# Reading an Antibody Interface on a Basic Helix-Turn-Helix Protein

## The surface under the binder

The target was a transcriptional regulator of the XRE family, a group of helix-turn-helix proteins that typically bind DNA. The binder covered a strongly basic stretch of helix, with Arg38, Arg41, Lys42 and Arg43, and then Leu44 and the loop Gly45, Leu46 and Thr47. Arg54 and Arg95, on other helices, lay at the far edge.

Target: MTKRVFEDIKAGLEEAIAIAQGDIGEARIHVPSSIDVRGLRKRLGLTQGQFADRYGFSIGAVRDWEQGRATPEGATRAFLLVIEREPEAVERALRAA

The binder was an antibody Fv with a heavy chain (HC) and a light chain (LC). Residues are numbered sequentially along each chain as shown, not by an antibody scheme.

Starting design: VH: QVQLQQSGPGLVKPSGTLSLTCAVSGASISSSYGWSWVRQSPGRGLEWIGGILDSGNINYSPSLKSRVTMSVDQPKNQFSLHLTSVTAADTAVYYCARLGGPNDYWGQGTLVTVSS VL: DIQLTQSPSSLSVSVGDRVTITCRASQAIDDQLAWYQQKPGKAPKLLLYATDILKSGVPSRFSGSGSGTDFTLTISSLQPEDFATYYCQHYDNKYFFGGGTKVEIK

Predicted starting complex, target first:
Amino acid sequence: MTKRVFEDIKAGLEEAIAIAQGDIGEARIHVPSSIDVRGLRKRLGLTQGQFADRYGFSIGAVRDWEQGRATPEGATRAFLLVIEREPEAVERALRAA
Amino acid sequence: QVQLQQSGPGLVKPSGTLSLTCAVSGASISSSYGWSWVRQSPGRGLEWIGGILDSGNINYSPSLKSRVTMSVDQPKNQFSLHLTSVTAADTAVYYCARLGGPNDYWGQGTLVTVSS
Amino acid sequence: DIQLTQSPSSLSVSVGDRVTITCRASQAIDDQLAWYQQKPGKAPKLLLYATDILKSGVPSRFSGSGSGTDFTLTISSLQPEDFATYYCQHYDNKYFFGGGTKVEIK
């Protein structure tokens, strides 16, 4: 009786840990510390205005990022990382939209 | 791969209209920028005539703006140059190109002679 | 509008020489400066863009530098195939070229 209750509690805890570890693992896909927005834009051969227009940023935001007055955050940071890693795929996706 | 094929007459009478067309394969004109016309007079440098911005607007060289028109035929994936009131000074090799990015693409060039 | 002045207009050099070509803009430009090579009877081809980024496939003896109004193209050790005319270009909402520099092999 006591052993069976203990094993049921143990199994429940092990299941909860496995679920949490799976969720945590996927949350770590995006781990770069910072993005060189000027370097990215230069490699793409774009002006600040063209870069803003192509990817839906404001030109003020692009200027601020390049001069270090602001840092891209959240979804914007994630999108810039995707552009950096897969610029041709992003371009195809945006044109299809 | 991206290819640019030019067509149009190589001989134009003075005061007439120079007309050239650039057919693009391997890329869509509407999904890129920098589609341009450039010319080079014999023994001279490159002169940018005009081009299509990322926004789809067309900009022209100020020195030619009063005589030049560019247009896009989206269904045919072609863009064209029209230069009016030509003189002997407009005799040049004309190129279509895609410029302003990490890769450049050029047409084969068309010598256009303005002569009586 | 931005005007570009290249110097020299021509030069005669030997294989192995270090070659420097300058491009001066009439106003400060950011990094939107490209360099093209053109051989007789051929269309131009891009060498560098964004001041200092080498186009894929261009030999590493080519390099670019500059900021503001003063930009340079450098060929560290000239090869026989580098005989050509070189153009700078500012690319923004208009794509003006410099006047060109003809590099002749002595």
């Amino acid at each position: 009786m006591t052993k069976r209750v203990f094993e049921d509690i143990k199994a429940g805890l092990e299941e909860a840990i496995a679920i949490a570890q799976g969720d945590i693992g996927e949350a770590r896909i995006h781990v770069p510390s910072s993005i060189d927005v000027r370097g990215l834009r230069k490699r793409l051969g774009l002006t600040q205005g063209q870069f803003a227009d192509r990817y839906g940023f404001s030109i003020g935001a692009v200027r601020d990022w390049e001069q270090g007055r602001a840092t891209p955050e959240g979804a914007t940071r994630a999108f810039l990382l995707v552009i950096e890693r897969e610029p041709e795929a992003v371009e195809r996706a945006l044109r299809a939209a | 791969q991206v290819q640019l094929q030019q067509s149009g007459p190589g001989l134009v009478k003075p005061s007439g209209t120079l007309s050239l067309t650039c057919a693009v394969s391997g890329a869509s004109i509407s999904s890129s920028y920098g589609w341009s016309w450039v010319r080079q007079s014999p023994g001279r440098g490159l002169e940018w005539i005009g081009g299509i911005l990322d926004s789809g607007n067309i900009n022209y060289s100020p020195s030619l703006k009063s005589r030049v028109t560019m247009s896009v035929d989206q269904p045919k994936n072609q863009f064209s140059l029209h230069l009016t009131s030509v003189t002997a000074a407009d005799t040049a090799v004309y190129y279509c190109a895609r410029l302003g990015g990490p890769n450049d693409y050029w047409g084969q060039g068309t010598l256009v002679t303005v002569s009586s | 509008d931005i005007q570009l002045t290249q110097s020299p207009s021509s030069l005669s050099v030997s294989v192995g020489d270090r070659v420097t070509i300058t491009c001066r803009a009439s106003q400060a430009i950011d990094d939107q400066l490209a360099w093209y090579q053109q051989k007789p009877g051929k269309a131009p081809k891009l060498l560098l863009y964004a001041t200092d980024i080498l186009k894929s496939g261009v030999p590493s003896r080519f390099s670019g530098s500059g900021s503001g109004t003063d930009f340079t193209l450098t060929i560290s050790s000239l090869q026989p195939e580098d005989f050509a005319t070189y153009y700078c270009q500012h690319y923004d909402n208009k794509y003006f070229f410099g006047g060109g520099t003809k590099v002749e092999i002595k």

Every structure and every change in binding described here was predicted by computation, and none was checked by measurement.

In the starting model, LC Asp30 and Asp31 formed salt bridges with target Arg38 and Arg41, and LC Asp52 formed one with Lys42. LC Tyr49, Ala50 and Ile53 lay against Lys42, Arg43 and Gly45, and LC Gln32 against Thr47. On the heavy chain, Tyr33 covered Leu46 and Arg54, Pro102 met Leu44, and the backbone of Ser31 hydrogen-bonded to Arg95.

## The basic patch and the Arg54 edge

Trial 1 combined HC S30N in CDR-H1 with LC N93D in CDR-L3. Neither old residue held a lasting contact with the target.

The pair came out ahead in the prediction and became the parent. The new residues made no lasting contact either, so the contacts do not explain the gain.

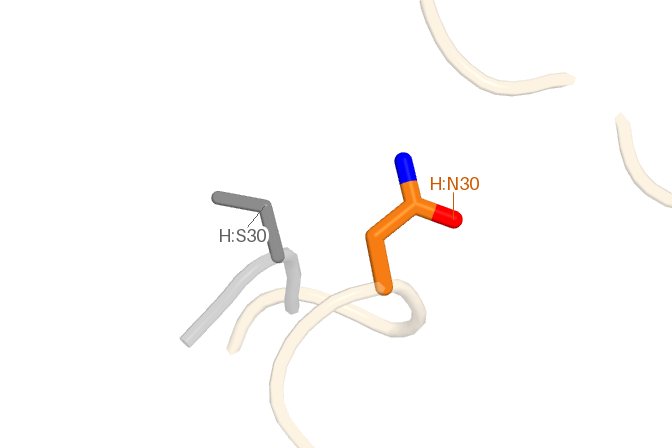
HC S30N, with the old side chain in gray and the new one in orange; no target residue is close enough to be drawn. In every panel, a dashed line is a polar contact in that particular model; only those that persist from model to model count as bonds in the text.

Trial 2 paired HC Y33I with LC D30W. HC Tyr33 covered target Leu46 and Arg54. LC Asp30 bridged Arg38 and Arg41, although it also sat near the like-charged Glu66.

Predicted binding was far weaker, and the parent stayed. The model gave no reliable placement for the new residues. Trp cannot replace the negative charge of Asp beside two arginines, which may have contributed.

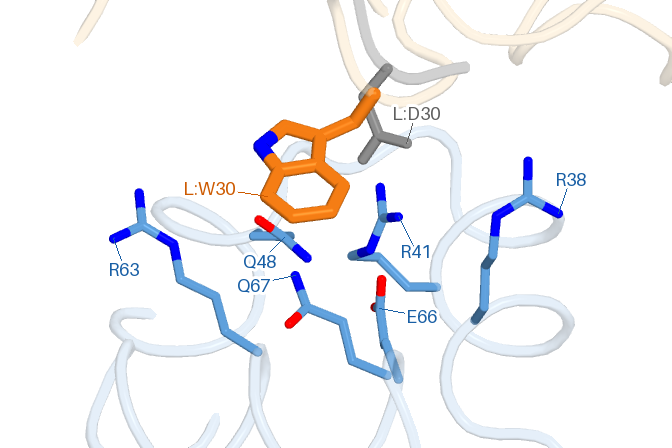
LC D30W near target Arg38, Arg41 and Glu66.

Trial 3 joined HC D54N in CDR-H2 to LC D52W in CDR-L2. HC Asp54 only grazed target Gln50 and Arg54, while LC Asp52 held a salt bridge with Lys42.

The modelled interface deteriorated badly, so the parent was kept. The new contacts could not be read with confidence. Loss of the charge facing Lys42 is a plausible cause, but the two mutations were not separated.

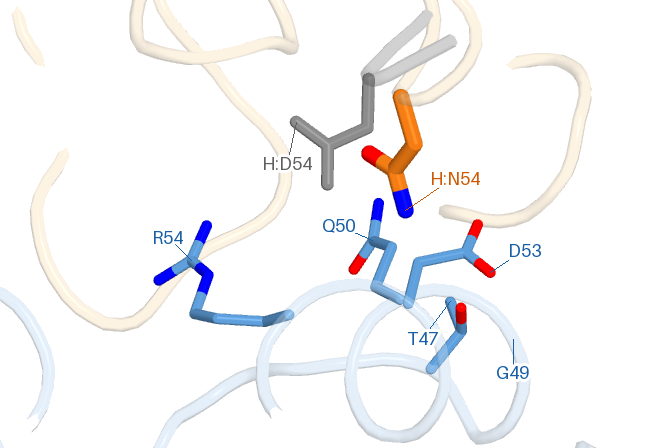
HC D54N, laid onto the earlier design's pose, near target Gln50 and Arg54.

Trial 4 kept to the heavy chain, with Y33G and D54N. Tyr33 was the residue covering target Leu46 and Arg54; Asp54 made only its glancing contact.

This variant was much less likely to bind, by the model, and was not carried forward. Its pose was again too uncertain to interpret. Gly has no side chain, so the cover over Leu46 and Arg54 was probably lost.

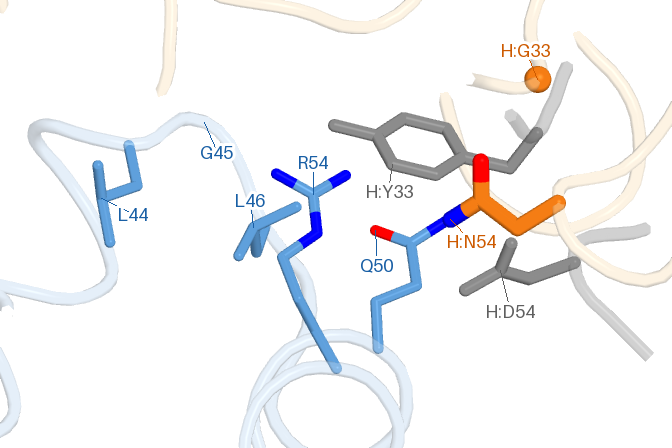
HC Y33G and D54N near target Leu46, Gln50 and Arg54.

## The strip from Lys42 to Leu46

Trial 5 changed two neighbors on the light chain, Y49R and A50V. The side chain of Tyr49 hydrogen-bonded to the backbone of target Arg43 and lay over Arg43 and Gly45. Ala50 sat against Lys42, and its own backbone hydrogen-bonded to that residue.

The pair fell far behind in the prediction, leaving the parent in place. No trustworthy contacts emerged. Y49R brought a positive charge to a surface already rich in them, so repulsion is a likely factor.

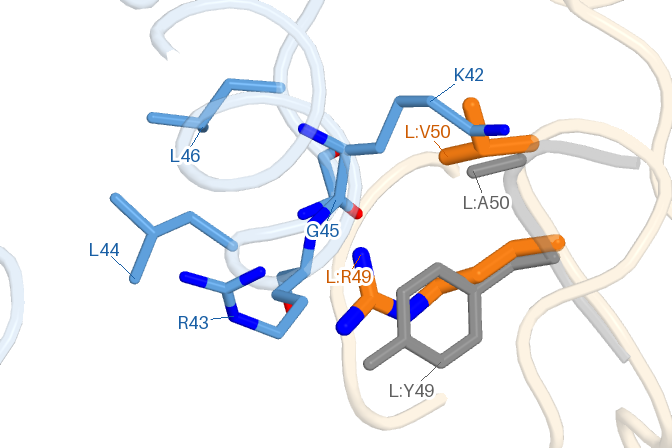
LC Y49R and A50V, laid onto the earlier design's pose, near target Lys42, Arg43 and Gly45.

Trial 6 brought together HC P102F in CDR-H3 and LC Q32M in CDR-L1. HC Pro102 rested on target Leu44, and LC Gln32 on Thr47.

Predicted binding dropped sharply, and the parent was retained. The model did not settle on a dependable arrangement. Phe is much bulkier than Pro and may not have fitted, though Q32M could equally have done the harm.

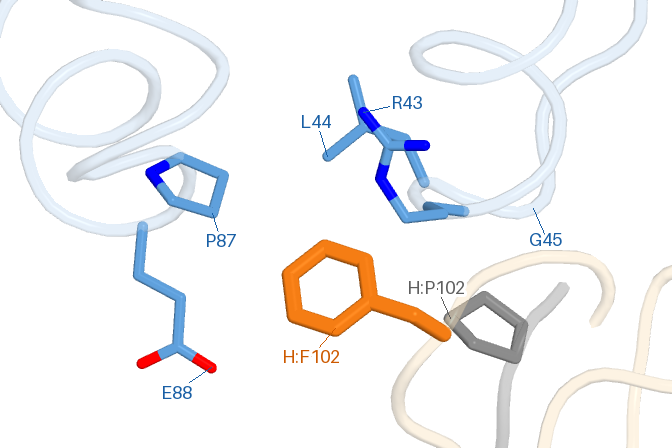
HC P102F near target Leu44 and Gly45.

Trial 7 put LC D31L alongside LC D92G. Asp31 bridged target Arg38 and Arg41 and also lay against Lys42, whereas Asp92 made slight contact with Thr47.

By the model, binding became far less likely, and the parent stood. The new positions were not reliably resolved. Leu offers no charge to a patch of three basic residues, which probably hurt.

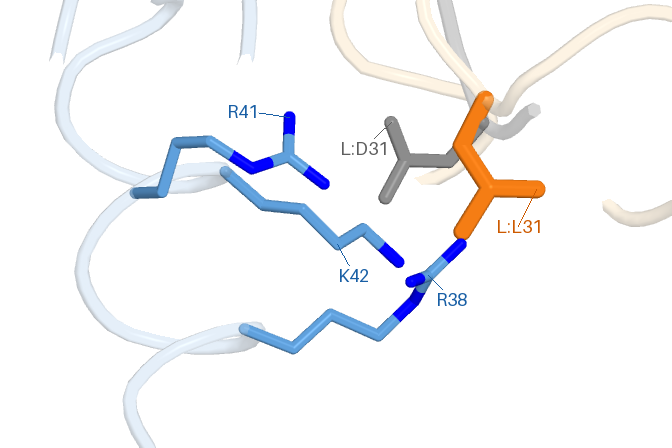
LC D31L, laid onto the earlier design's pose, near target Arg38, Arg41 and Lys42.

## The heavy-chain loops CDR-H1 and CDR-H2

Trial 8 combined HC S32A and HC L53S. Neither old residue had a durable contact with the target.

The modelled interface improved, and this design became the parent. Ala32 and Ser53 made no durable contact themselves, so the reason remains open.

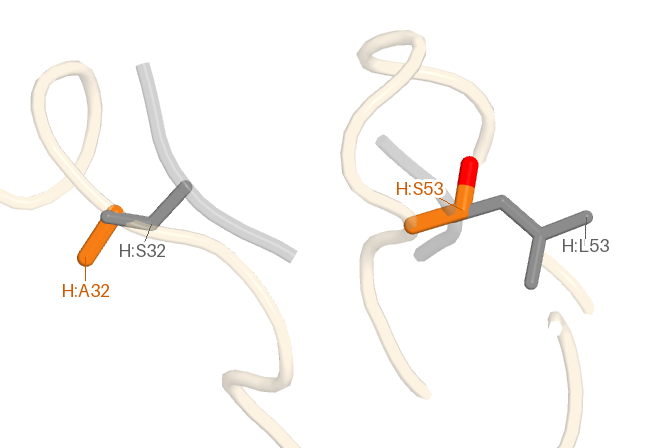
HC S32A and L53S; no target residue is close enough to be drawn.

Trial 9 introduced HC D54L and HC N59L. In this parent, Asp54 lay against target Gln50, while Asn59 touched nothing consistently.

Predicted binding was stronger, and the pair was carried forward. Leu54 kept the contact with Gln50, Leu59 gained none, and HC Pro102 lost its contact with Leu44. The larger, nonpolar Leu may have suited the spot beside Gln50 better than a charged Asp.

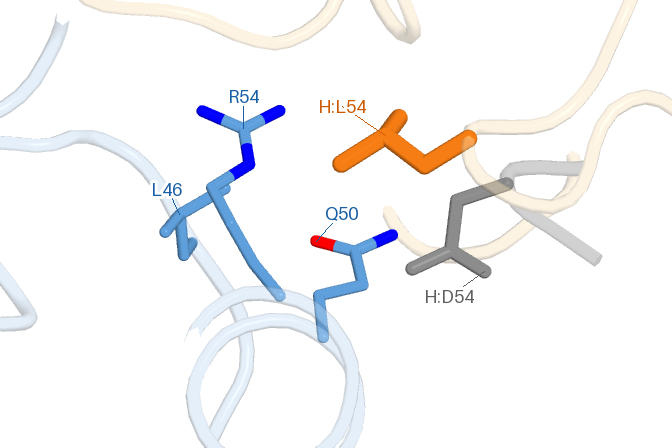
HC D54L near target Leu46, Gln50 and Arg54.

## CDR-L1 beside Arg38 and Arg41

Trial 10 shortened two light-chain residues, D30T and Q32S. Asp30 had its salt bridges with target Arg38 and Arg41 and its unfavorable neighbor Glu66; Gln32 rested on Thr47.

The prediction showed practically no change, so the parent stayed. Thr30 brushed Arg41 and Gln48, Ser32 only brushed Thr47, and LC Tyr91 now lay on Gly45. Relief from Glu66 and the Tyr91 contact may have offset the lost salt bridges.

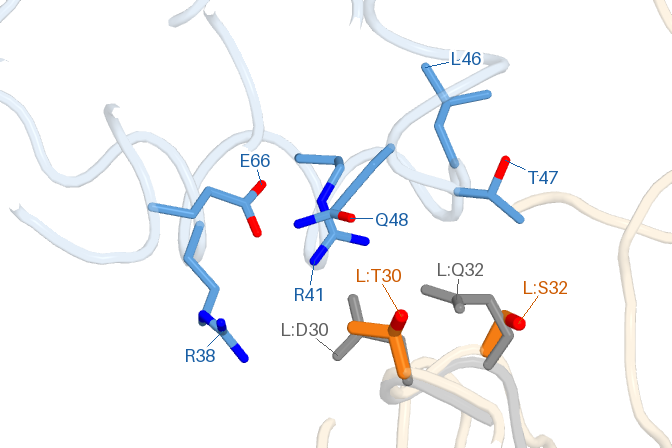
LC D30T and Q32S near target Arg38, Arg41, Thr47 and Glu66.

Trial 11 paired HC L59N with LC D30E. HC Leu59 had no lasting target contact; LC Asp30 had the same bridges and the same clash of charge with Glu66.

This variant came out far behind, and the parent was kept. The pose was too unsure to read. Glu keeps the charge but is longer than Asp, which may not have suited the site; L59N could also be responsible.

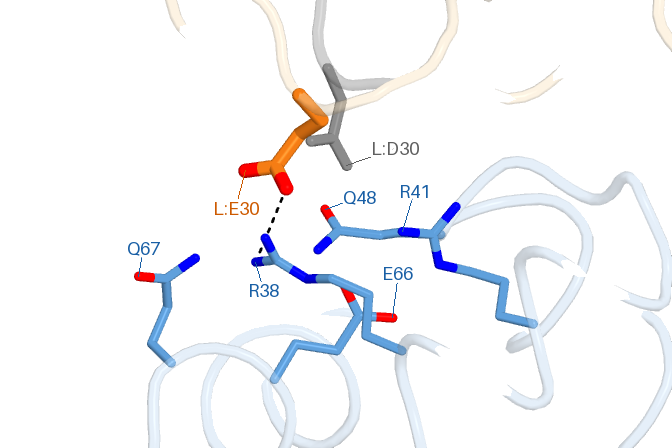
LC D30E near target Arg38, Arg41 and Glu66.

Trial 12 set HC I29V beside LC D93N. HC Ile29 made no lasting contact, and LC Asp93 lightly touched target Gln50.

Predicted binding was much weaker, and the parent remained. Val29 made no lasting contact and Asn93 lost the light touch on Gln50. So small a change does not account for so large a drop.

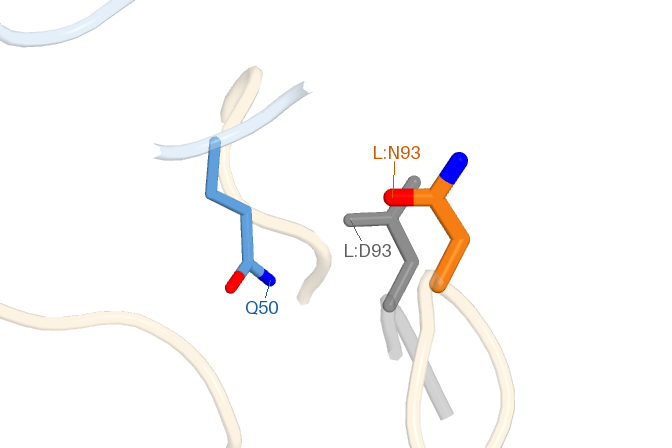
LC D93N near target Gln50.

## Heavy-chain position 33 and its neighbors

Trial 13 joined HC Y33F to LC D30G. HC Tyr33 now hydrogen-bonded to target Arg54 and lay against it, while LC Asp30 still bridged Arg38 and Arg41 close to Glu66.

The modelled interface deteriorated greatly, and the parent held. Phe33 shifted to Leu46 and Gln50, Gly30 made no lasting contact, and the backbone hydrogen bond from LC Asp92 to Gln50 disappeared. Lost polar and charged contacts probably mattered, but their shares are unknown.

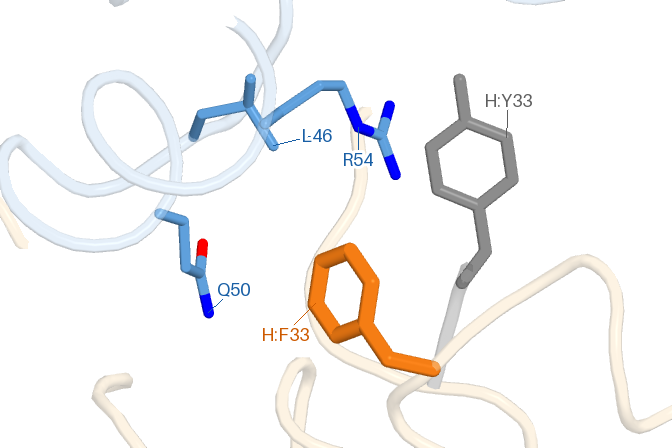
HC Y33F near target Leu46, Gln50 and Arg54.

Trial 14 used HC Y33F again, now with LC Y91R. The old HC Tyr33 had the same two contacts with target Arg54, and LC Tyr91 skimmed Gly45 and Thr47.

The model rated this design more likely to bind, and it became the parent. Phe33 stayed against Arg54, and Arg91 just reached Thr47. The side chain of LC Gln32 hydrogen-bonded to the backbone of Leu46 and lay against that residue. LC Asp30 lost both salt bridges but also its closeness to Glu66. The new Gln32 contacts may have made up for the loss.

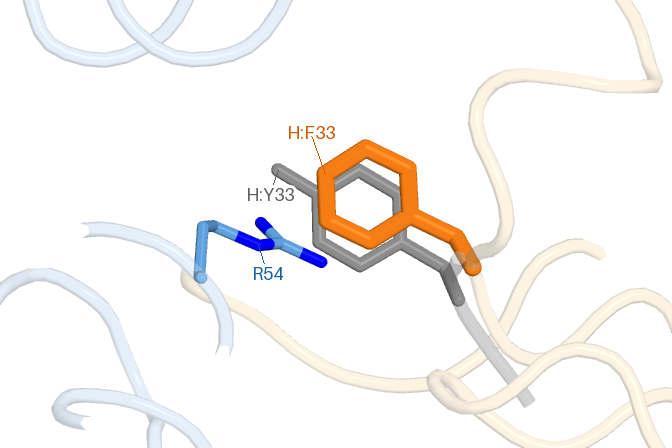
HC Y33F near target Arg54.

Trial 15 made HC S31K and HC F33Y. Ser31 lightly touched target Glu91 and Arg95, and Phe33 lay against Arg54.

The pair came out ahead in the prediction and was carried forward. Lys31 grazed Arg54, Tyr33 hydrogen-bonded to Glu88, and LC Gln32 also rested on Gly45. Tyr has a hydroxyl that Phe lacks, which may explain part of the gain.

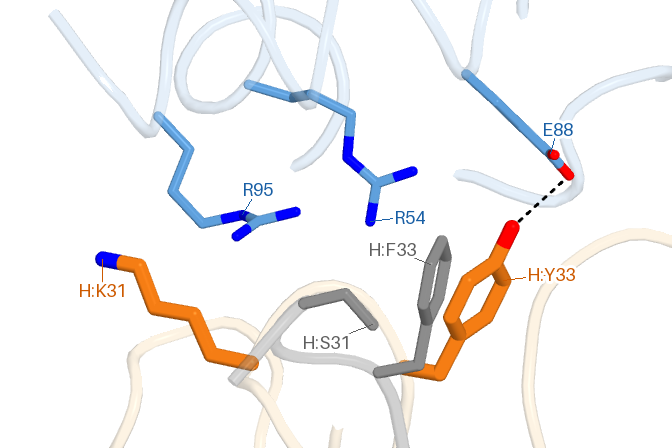
HC S31K and F33Y near target Arg54, Glu88 and Arg95.

Trial 16 made HC N30S and HC L54D. Asn30 now lay against target Arg95, and Leu54 against Gln50.

Predicted binding was weaker, and the parent stayed. Ser30 merely brushed Arg95. Asp54 kept Gln50 and gained salt bridges with Arg54 and Arg95, and Tyr33 now lay on Arg54. However, Tyr33 lost its hydrogen bond to Glu88, and HC Ala32 lost a backbone hydrogen bond to Arg54. The new salt bridges probably did not repay those losses.

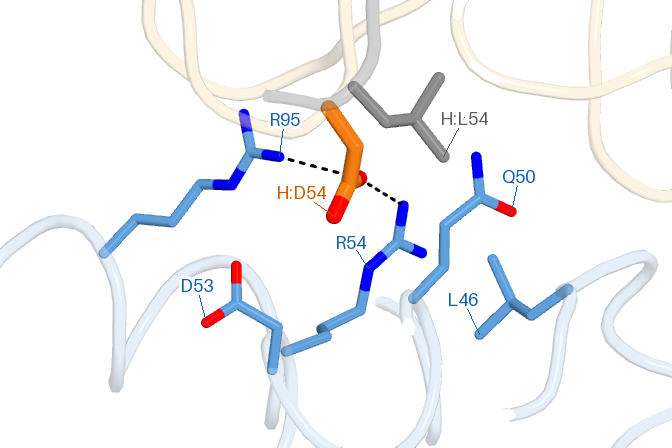
HC L54D near target Gln50, Arg54 and Arg95.

The best design overall was the one from trial 15, with far stronger predicted binding than the start.

Final design: VH: QVQLQQSGPGLVKPSGTLSLTCAVSGASINKAYGWSWVRQSPGRGLEWIGGISLSGNILYSPSLKSRVTMSVDQPKNQFSLHLTSVTAADTAVYYCARLGGPNDYWGQGTLVTVSS VL: DIQLTQSPSSLSVSVGDRVTITCRASQAIDDQLAWYQQKPGKAPKLLLYATDILKSGVPSRFSGSGSGTDFTLTISSLQPEDFATYYCQHRDDKYFFGGGTKVEIK

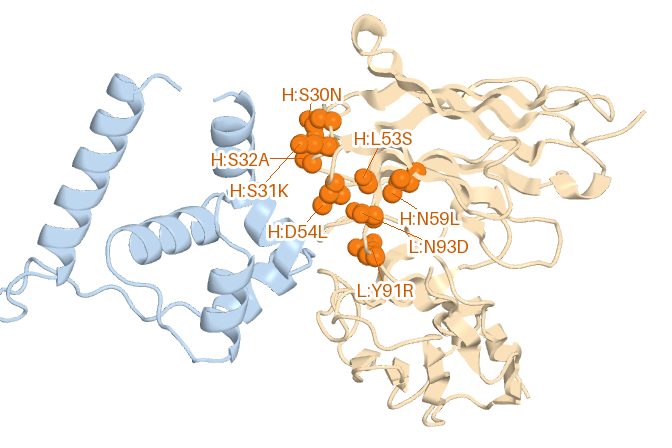
The whole final complex, with the target in pale blue, the binder in pale orange, and the side chains that differ from the start as orange spheres.

## What this target wants from a binder

The predictions favor a light chain that brings negative charge and close packing to the basic helix. In the final model, LC Asp31 bridged Arg41 and LC Asp52 bridged Lys42, while Tyr49, Ala50 and Ile53 covered Lys42 and Arg43. Replacing Asp31, Asp52, or Tyr49 and Ala50 together coincided with large predicted losses, always within pairs. Uncharged side chains facing Lys42 and added positive charge near Arg43 are therefore best avoided.

LC Asp30 calls for more caution. Trp, Glu and Gly there accompanied large losses, yet Thr came with no clear change, and the final design did without its salt bridges. LC Gln32 reaches the loop from Gly45 to Thr47 and is worth keeping, though Ser was tolerated alongside D30T.

On the heavy chain, position 33 favors an aromatic residue. Ile and Gly accompanied large losses, Phe had mixed results depending on its partner, and Tyr could also hydrogen-bond to Glu88. Position 54 favors Leu against Gln50: Asn was in two failed pairs, and a return to Asp came with a loss. Asn at HC position 30 was in a winning pair, and its removal was in a losing one.

The wider lesson is to judge a new contact by what it displaces. Even two added salt bridges went with weaker predicted binding when other hydrogen bonds were lost.